Side-chain replacements in a minibinder against a DUF306 protein

The target was a DUF306 domain-containing protein from Cellulosimicrobium, possibly a single domain of it: MLAVALLASCAGPGADAPARPGEASGPAHTTAAEPVPLPDGAVPATAGALVGRWQPETDYATDPHVVLAEDGTWTGTDGCNVADGTWRVGVEGRLVVTSGGHTEIGCEGEPVPYLLALSSRAGLDGDVLVLVDHDGVELARLERG

The starting design was a 63-residue minibinder: MEKRFKVLEPGEQESKDYSLEEFIEFMKKFKINKIMRFKKFLLVFITDKKTGESSFILIRVVN

Backbone model:
Amino acid sequence: MLAVALLASCAGPGADAPARPGEASGPAHTTAAEPVPLPDGAVPATAGALVGRWQPETDYATDPHVVLAEDGTWTGTDGCNVADGTWRVGVEGRLVVTSGGHTEIGCEGEPVPYLLALSSRAGLDGDVLVLVDHDGVELARLERG
Amino acid sequence: MEKRFKVLEPGEQESKDYSLEEFIEFMKKFKINKIMRFKKFLLVFITDKKTGESSFILIRVVN
Repeated sequence: MLAVALLASCAGPGADAPARPGEASGPAHTTAAEPVPLPDGAVPATAGALVGRWQPETDYATDPHVVLAEDGTWTGTDGCNVADGTWRVGVEGRLVVTSGGHTEIGCEGEPVPYLLALSSRAGLDGDVLVLVDHDGVELARLERG
Repeated sequence: MEKRFKVLEPGEQESKDYSLEEFIEFMKKFKINKIMRFKKFLLVFITDKKTGESSFILIRVVN
């Protein structure tokens, strides 16, 4: 009877209010939009599946990565700059990420924190996290690290 | 063939689709702090000239 519990959590106004980090409950106001496409082989990611440390499939000496925390916060680096913010994932892997701050030192590597912040949907292709924008364009492929 | 500029901003529901002329006009409101090229994207760090707010955008050029 999980549907009953979901109805109880939809009582509040303003889905954009930062009340419960990491929680997937959104406003009923969200239109039943067509799902953002995921690449073939990827299934929508859940919050539990996203918690942890993610890094590019390519090895970089600068060790770019993000850490998604259970409390709905994230931290990360592109190898030279640090960034942080909040994250939540809803039905069908619909991802909402905010970015709070960053430094602006250039270095080579994959800009993982910014790709995360630009993503609209998360999927899992086996053990690989696939991030896409709202047009279904793949932004990143990440493995646990 | 006319090039299109797909611009993705953090927190936006859709990318914006600009001609070259529209893209140039859009970019006038920003000070460019840094540009990173990554795969088929340009990641551009910007400051809004009027508000002073810093942010970033992702640009993909398509035909």

The site included a helical stretch of the target bearing Tyr114, Leu115, Ala117 and Leu118. Around it lay loop residues from His102 to Pro111, another loop carrying Asp133, His134, Asp135 and Val137, and a strand bearing Leu139. The binder met this surface with side chains from its strands and one loop.

All structures and outcomes described here were computed, and no affinity was measured. Each mutant was made from and compared with the reference, the best design up to that point.

1. With Glu14 to Met, Leu43 to Ser and Phe56 to Lys, predicted binding was far worse. In the starting design, loop residue Glu14 had rested against target His134. On the strands, Leu43 had touched target Pro111 and Tyr114, and Phe56 had covered target Ser99, Tyr114, Ala117 and Leu118. The mutant could not be placed reliably, perhaps because polar side chains now faced a largely hydrophobic patch.

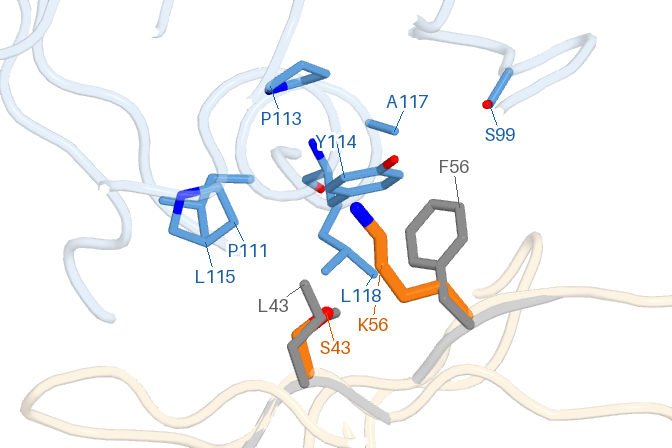
Phe56 to Lys and Leu43 to Ser, overlaid on the earlier pose near target Tyr114 and Leu118, with old side chains gray, new ones orange and target residues blue. Dashes in these pictures mark polar contacts in a single prediction; the text follows the consensus of the predictions, so the two can differ.

2. Lys34 to Leu, Met36 to Tyr and Phe41 to Leu together weakened predicted affinity. On strand 3, Leu34 settled against target Ile105 and Tyr36 hydrogen-bonded to the backbone of target Gly109. On strand 4, however, Leu41 gave up the ring's packing against target Val137 and Leu139. That loss may have outweighed the gains, which included a salt bridge from binder Arg60 to target Asp135.

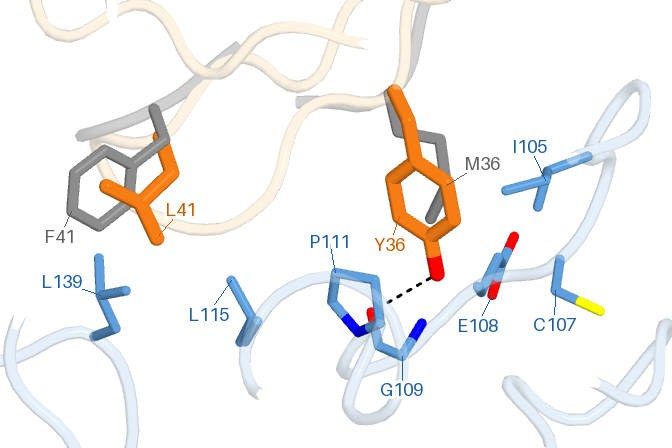
Met36 to Tyr and Phe41 to Leu, with target Gly109, Pro111 and Leu139.

3. According to the model, Leu8 to Ala, Leu43 to Phe and Phe45 to Asp likely diminished binding. Ala8, on strand 1, hardly reached target Leu118, which leucine had covered. Phe43 added contact with target Leu115, but Asp45 left target His102 and Tyr114 for Glu104 and Ile105. Despite a new backbone hydrogen bond, setting one acid beside another was plausibly costly.

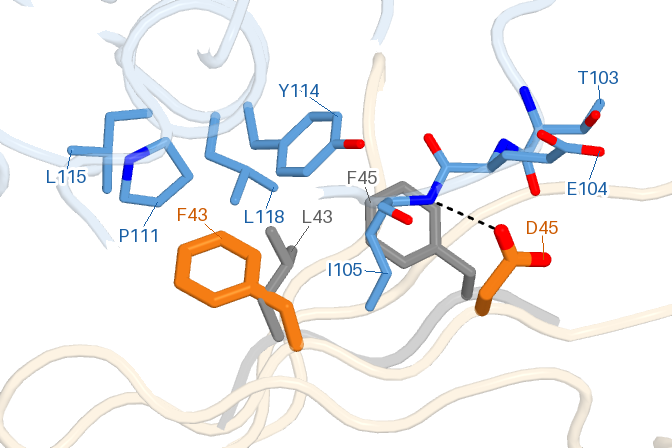
Leu43 to Phe and Phe45 to Asp, with target Glu104, Ile105 and Tyr114.

4. Under Glu9 to Met, Glu14 to Met and Leu58 to Phe, modelled binding was worse. In the binder's loop, Met9 found no lasting partner and Met14 loosened the contact with target His134. Phe58, on strand 5, kept target Leu118 and added Leu139, so a wider hydrophobic contact did not guarantee a better design.

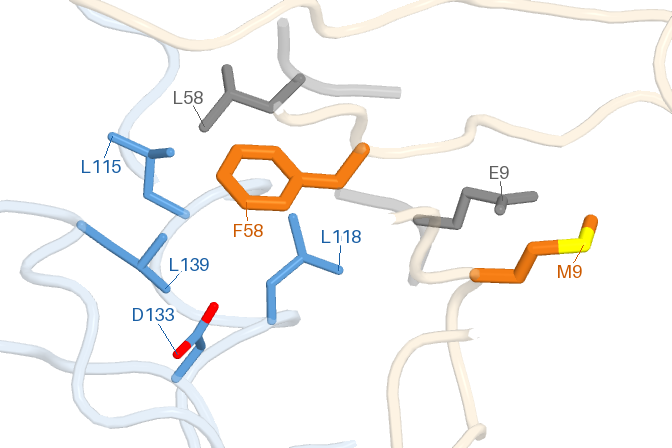
Leu58 to Phe and Glu9 to Met, with target Leu118 and Leu139.

5. Lys34 to Trp left predicted affinity about the same. Lysine had skimmed target Glu104, Ile105 and Gly106, whereas tryptophan lay against Gly106. The large ring apparently gained little there, and the starting design remained the reference.

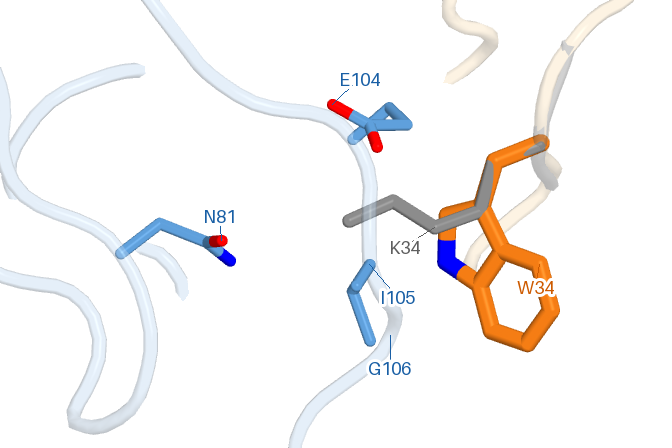
Lys34 to Trp, with target Glu104, Ile105 and Gly106.

6. The model indicated that Leu8 to Asn, Asn33 to Asp and Ile57 to Met likely enhanced binding. Asn8 stayed against target Leu118 and hydrogen-bonded to its backbone, which a leucine side chain cannot do. Binder Glu12 also gained a backbone hydrogen bond to target His134. These bonds seemed the likeliest cause, since Asp33 sat near the like charge of target Glu104 and position 57 stayed off the interface. This mutant became the reference.

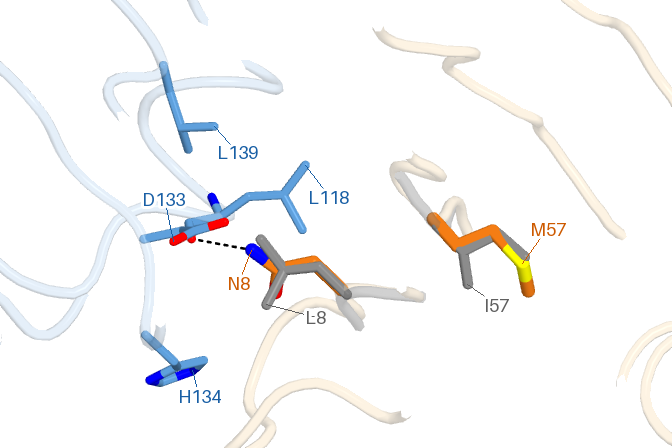
Leu8 to Asn and Ile57 to Met, with target Leu118, Asp133 and His134.

7. With Lys40 to Gly, computed binding was worse. This loop lysine had only brushed target Val137, and glycine made no stable contact. Binder Pro10 came off target Leu118, although packing increased elsewhere. The contacts offered no clear explanation; glycine may have made the loop too flexible.

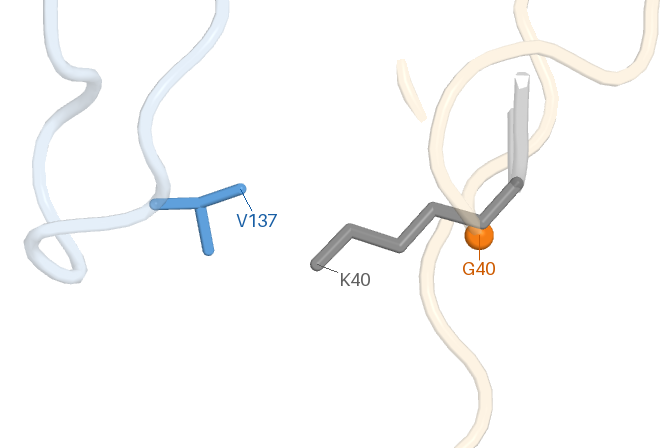
Lys40 to Gly, with target Val137.

8. Glu14 to Asp, Phe45 to Trp and Phe56 to Ile greatly weakened predicted affinity. Ile56 kept target Tyr114 and Leu118 but lost His102 and Ala117, while Trp45 exchanged target His102 for Glu104. Position 14 remained peripheral, and binder Asn8 and Leu43 lost packing against the helix. A branched side chain probably could not cover the same surface as the flat ring at 56.

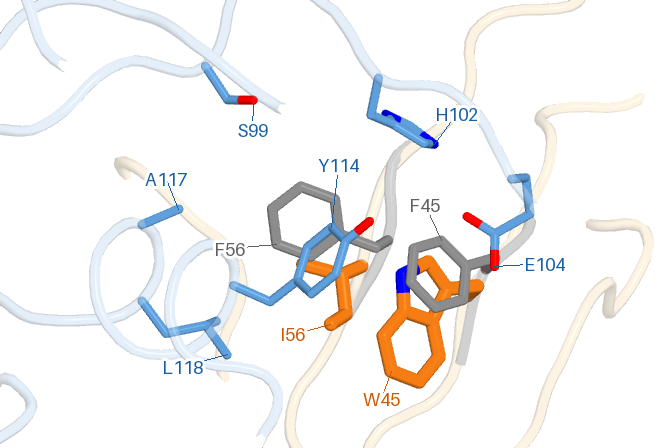
Phe56 to Ile and Phe45 to Trp, with target His102, Tyr114 and Ala117.

9. By the model's account, Phe38 to Tyr, Phe45 to Lys and Leu58 to Ser likely had no net effect on binding. On strand 3, Tyr38 retained the ring's contacts with target Glu110, Pro111 and Leu115 and added hydrogen bonds to Glu110 and the Leu139 backbone. Lys45 and Ser58 largely withdrew from the target, and Asn8 lost its hold on target Leu118. Gains and losses may have cancelled, and the reference was unchanged.

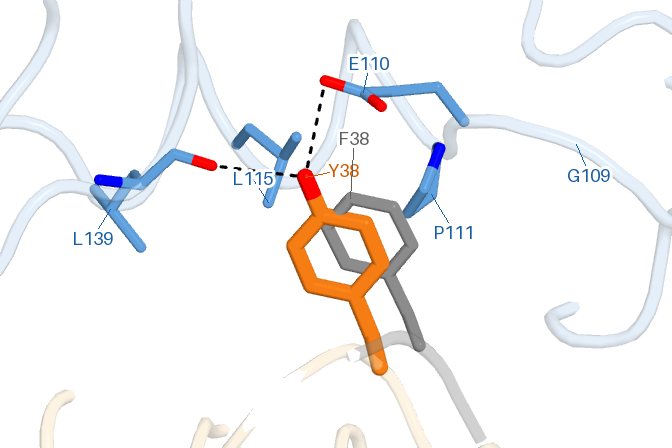
Phe38 to Tyr, with target Glu110, Pro111 and Leu139.

10. Under Arg60 to Lys, predicted binding was worse. This strand 5 position kept its salt bridge to target Asp135 and its contact with Val137, and added a bridge to Asp133. However, binder Asn8 switched from target Leu118 to Asp133, and binder Pro10 also left Leu118. The extra charge pairing apparently did not repay the lost grip on the helix.

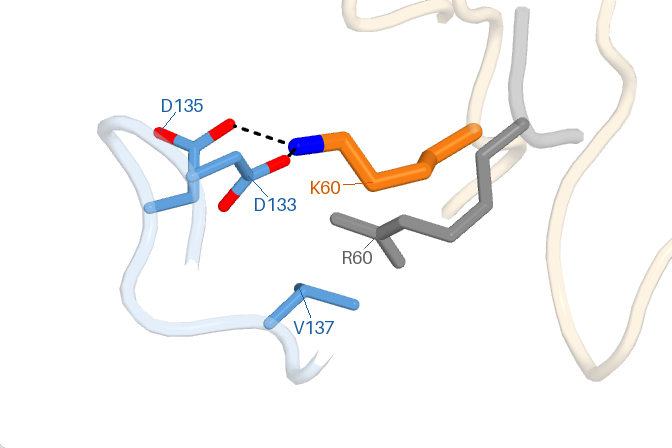
Arg60 to Lys, with target Asp133, Asp135 and Val137.

11. Gln13 to Phe, Phe56 to His and Leu58 to Arg sharply reduced expected affinity. No dependable bound arrangement emerged. Gln13 had made a backbone hydrogen bond to target His134, and Phe56 and Leu58 had both lain against target Leu118. A polar ring and a charge over that leucine were plausible causes.

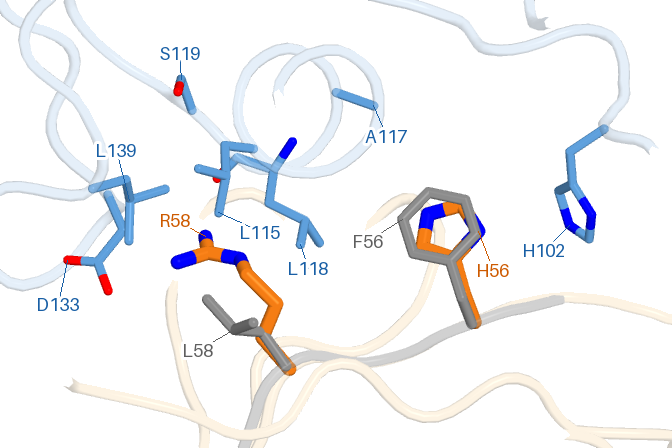
Phe56 to His and Leu58 to Arg, overlaid on the earlier pose near target Ala117 and Leu118.

12. The model suggested that Phe38 to Leu, Lys40 to Met and Phe56 to Leu likely diminished binding severely. This mutant also lacked a trustworthy placement. Lys40 had been marginal, but Phe38 had covered target Pro111 and Leu115, and Phe56 had stretched from target His102 to Leu118. Leucine preserved hydrophobicity, which suggested that ring size or shape mattered at one or both positions.

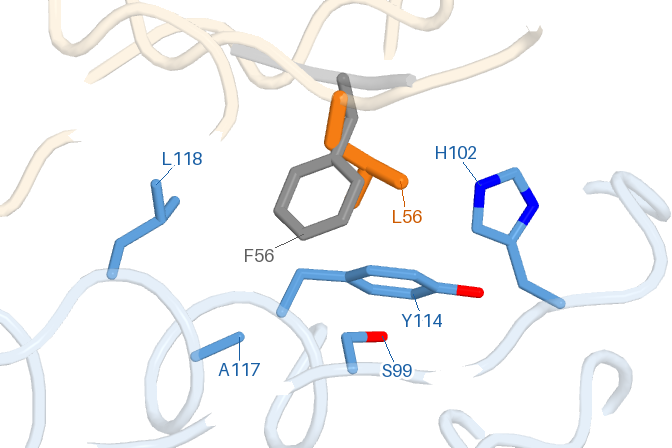
Phe56 to Leu, overlaid on the earlier pose near target His102, Tyr114 and Leu118.

13. With Gln13 to Thr, Ser15 to His and Phe38 to Tyr, modelled binding was better. Tyr38 again hydrogen-bonded to target Glu110 and the Leu139 backbone, this time with binder Phe45 and Leu58 intact. In the loop, His15 kept serine's hydrogen bond to target Asp135 and spread across Asp133, His134 and Asp135. These gains apparently outweighed the backbone bond to target His134 lost at position 13. All three replacements entered the reference.

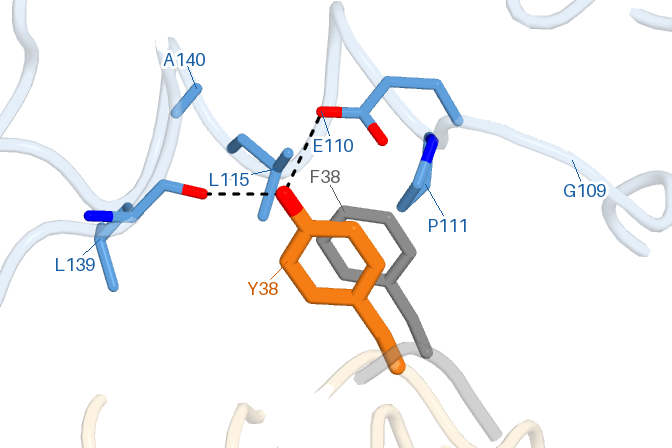
Phe38 to Tyr, with target Glu110, Leu115 and Leu139.

14. Asn8 to Leu, Tyr38 to Phe and Ser55 to Asn greatly weakened computed affinity. The two reversions kept their packing but lost the hydrogen bonds to target Leu118, Glu110 and Leu139. Asn55 lost a faint contact with target His102, and binder Glu12 lost its bond to target His134. The result supported a role for these polar contacts without separating their contributions.

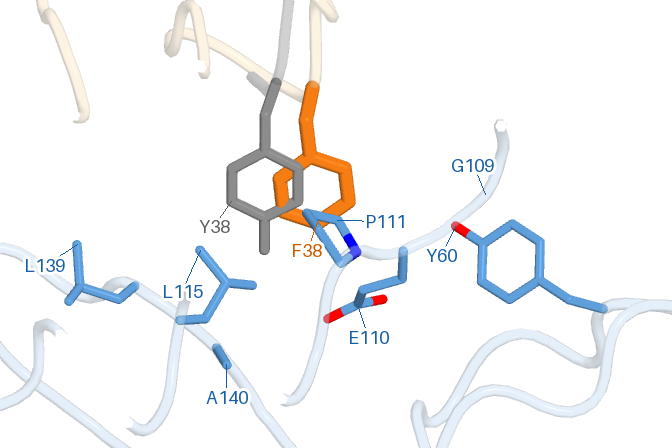
Tyr38 to Phe, with target Glu110, Pro111 and Leu139.

15. According to the model, Met36 to Trp, Lys39 to Trp and Ser54 to Leu likely diminished binding by a large margin. Trp36 spread over the target loop around Gly109, Trp39 reached target Glu138 and Leu139, and Leu54 stayed marginal. But the binder shifted, separating Asn8 from target Leu118 and breaking Glu12's bond to target His134. The added bulk probably displaced a better fit.

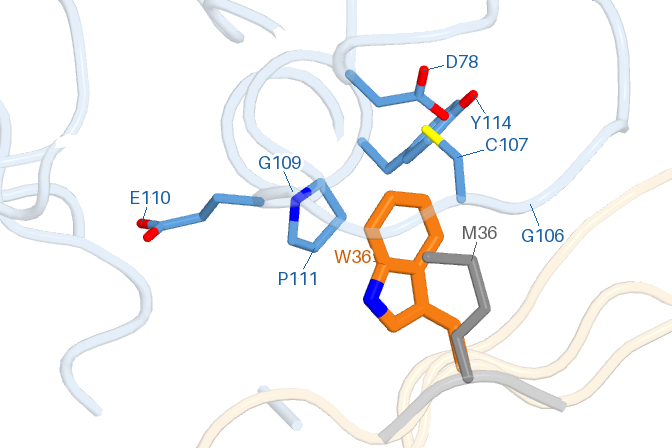
Met36 to Trp, with the old binder overlaid on the new pose near target Gly106, Gly109 and Pro111.

16. Under His15 to Ile, predicted binding was better. Isoleucine still lay across target Asp133, His134 and Asp135, although Asp135 lost both its hydrogen bond to binder position 15 and its salt bridge to binder Arg60. The contacts alone did not explain the gain; isoleucine may have suited the local backbone or been cheaper to remove from water. This mutant became the reference.

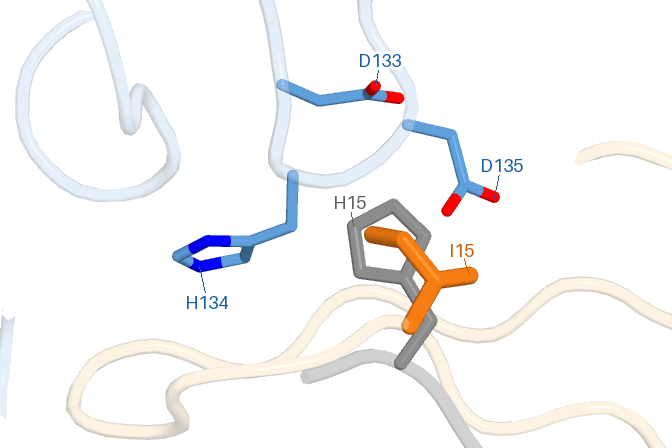
His15 to Ile, with target Asp133, His134 and Asp135.

17. Glu12 to Asp, Phe56 to Ser and Leu58 to Phe strongly reduced predicted affinity. Asp12 preserved the backbone bond to target His134, but little Ser56 touched only target Tyr114, which binder Leu43 no longer reached. Phe58 added target Leu115 and Leu139, yet a ring farther along the strand seemed no substitute for the one at 56.

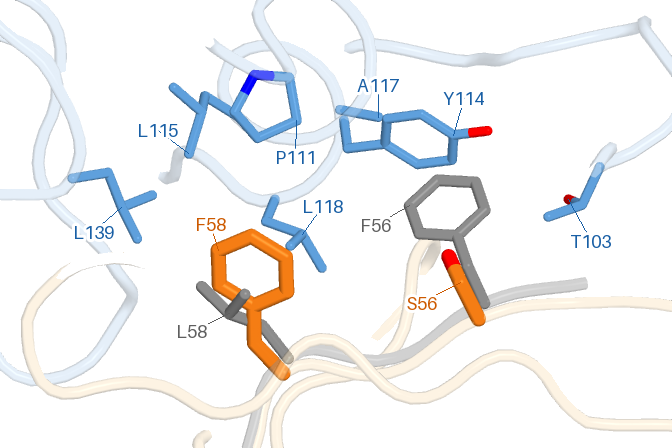
Leu58 to Phe and Phe56 to Ser, with target Tyr114, Leu118 and Leu139.

18. The model indicated that Ile15 to Val, Lys39 to Glu and Phe56 to His likely diminished binding greatly. Val15 lost target Asp133, and Glu39 had no lasting contact. His56 hydrogen-bonded to the backbone of target Tyr114 but gave up His102 and Ala117, while binder Tyr38 lost target Glu110 and Leu115. The new bond apparently could not offset so much lost packing.

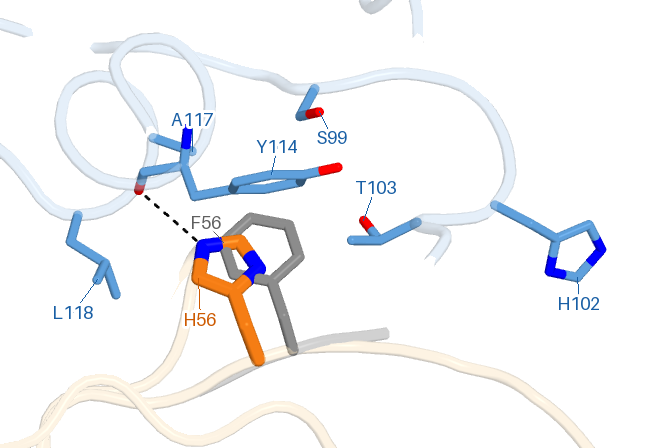
Phe56 to His, with target His102, Tyr114 and Ala117.

The best design was mutant 16, predicted to bind far better than the start and with a confidently modelled interface. It carried Leu8 to Asn, Gln13 to Thr, Ser15 to Ile, Asn33 to Asp, Phe38 to Tyr and Ile57 to Met: MEKRFKVNEPGETEIKDYSLEEFIEFMKKFKIDKIMRYKKFLLVFITDKKTGESSFMLIRVVN

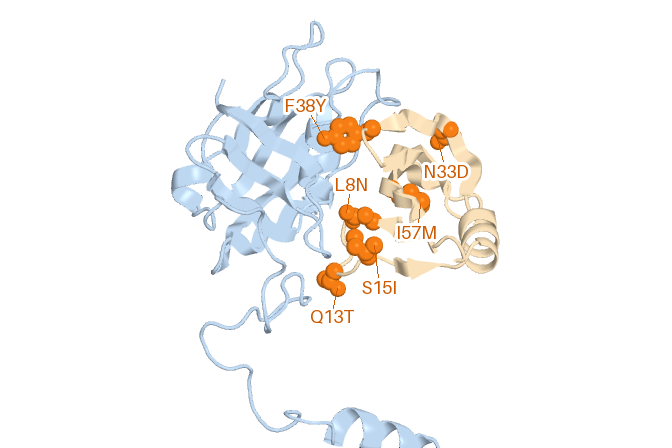
The final complex, with the target pale blue, the binder pale orange and side chains that differ from the start as orange spheres.

Against this target, the predictions favored a hydrophobic strand face edged with hydrogen bonds. Binder Phe56 covered target His102, Tyr114, Ala117 and Leu118, and every mutant lacking it fared far worse, although it was never replaced alone. Binder Phe41, Leu43, Phe45 and Leu58 completed the face; polar residues at 45 and 58 were tolerated only in a mutant that also gained Tyr38.

At the edges, the favored binder residues were asparagine at 8, bonding to the backbone of target Leu118, tyrosine at 38, bonding to target Glu110 and Leu139, and isoleucine at 15, lying on the target's Asp133 to Asp135 loop. Only the isoleucine's benefit was isolated. Single replacements also favored keeping binder Lys40 over glycine and Arg60 over lysine. The predictions argued against shrinking the ring at 56 or making it polar, against loading the rim with several bulky residues at once, and against new contacts that came at the expense of the hold on target Leu118.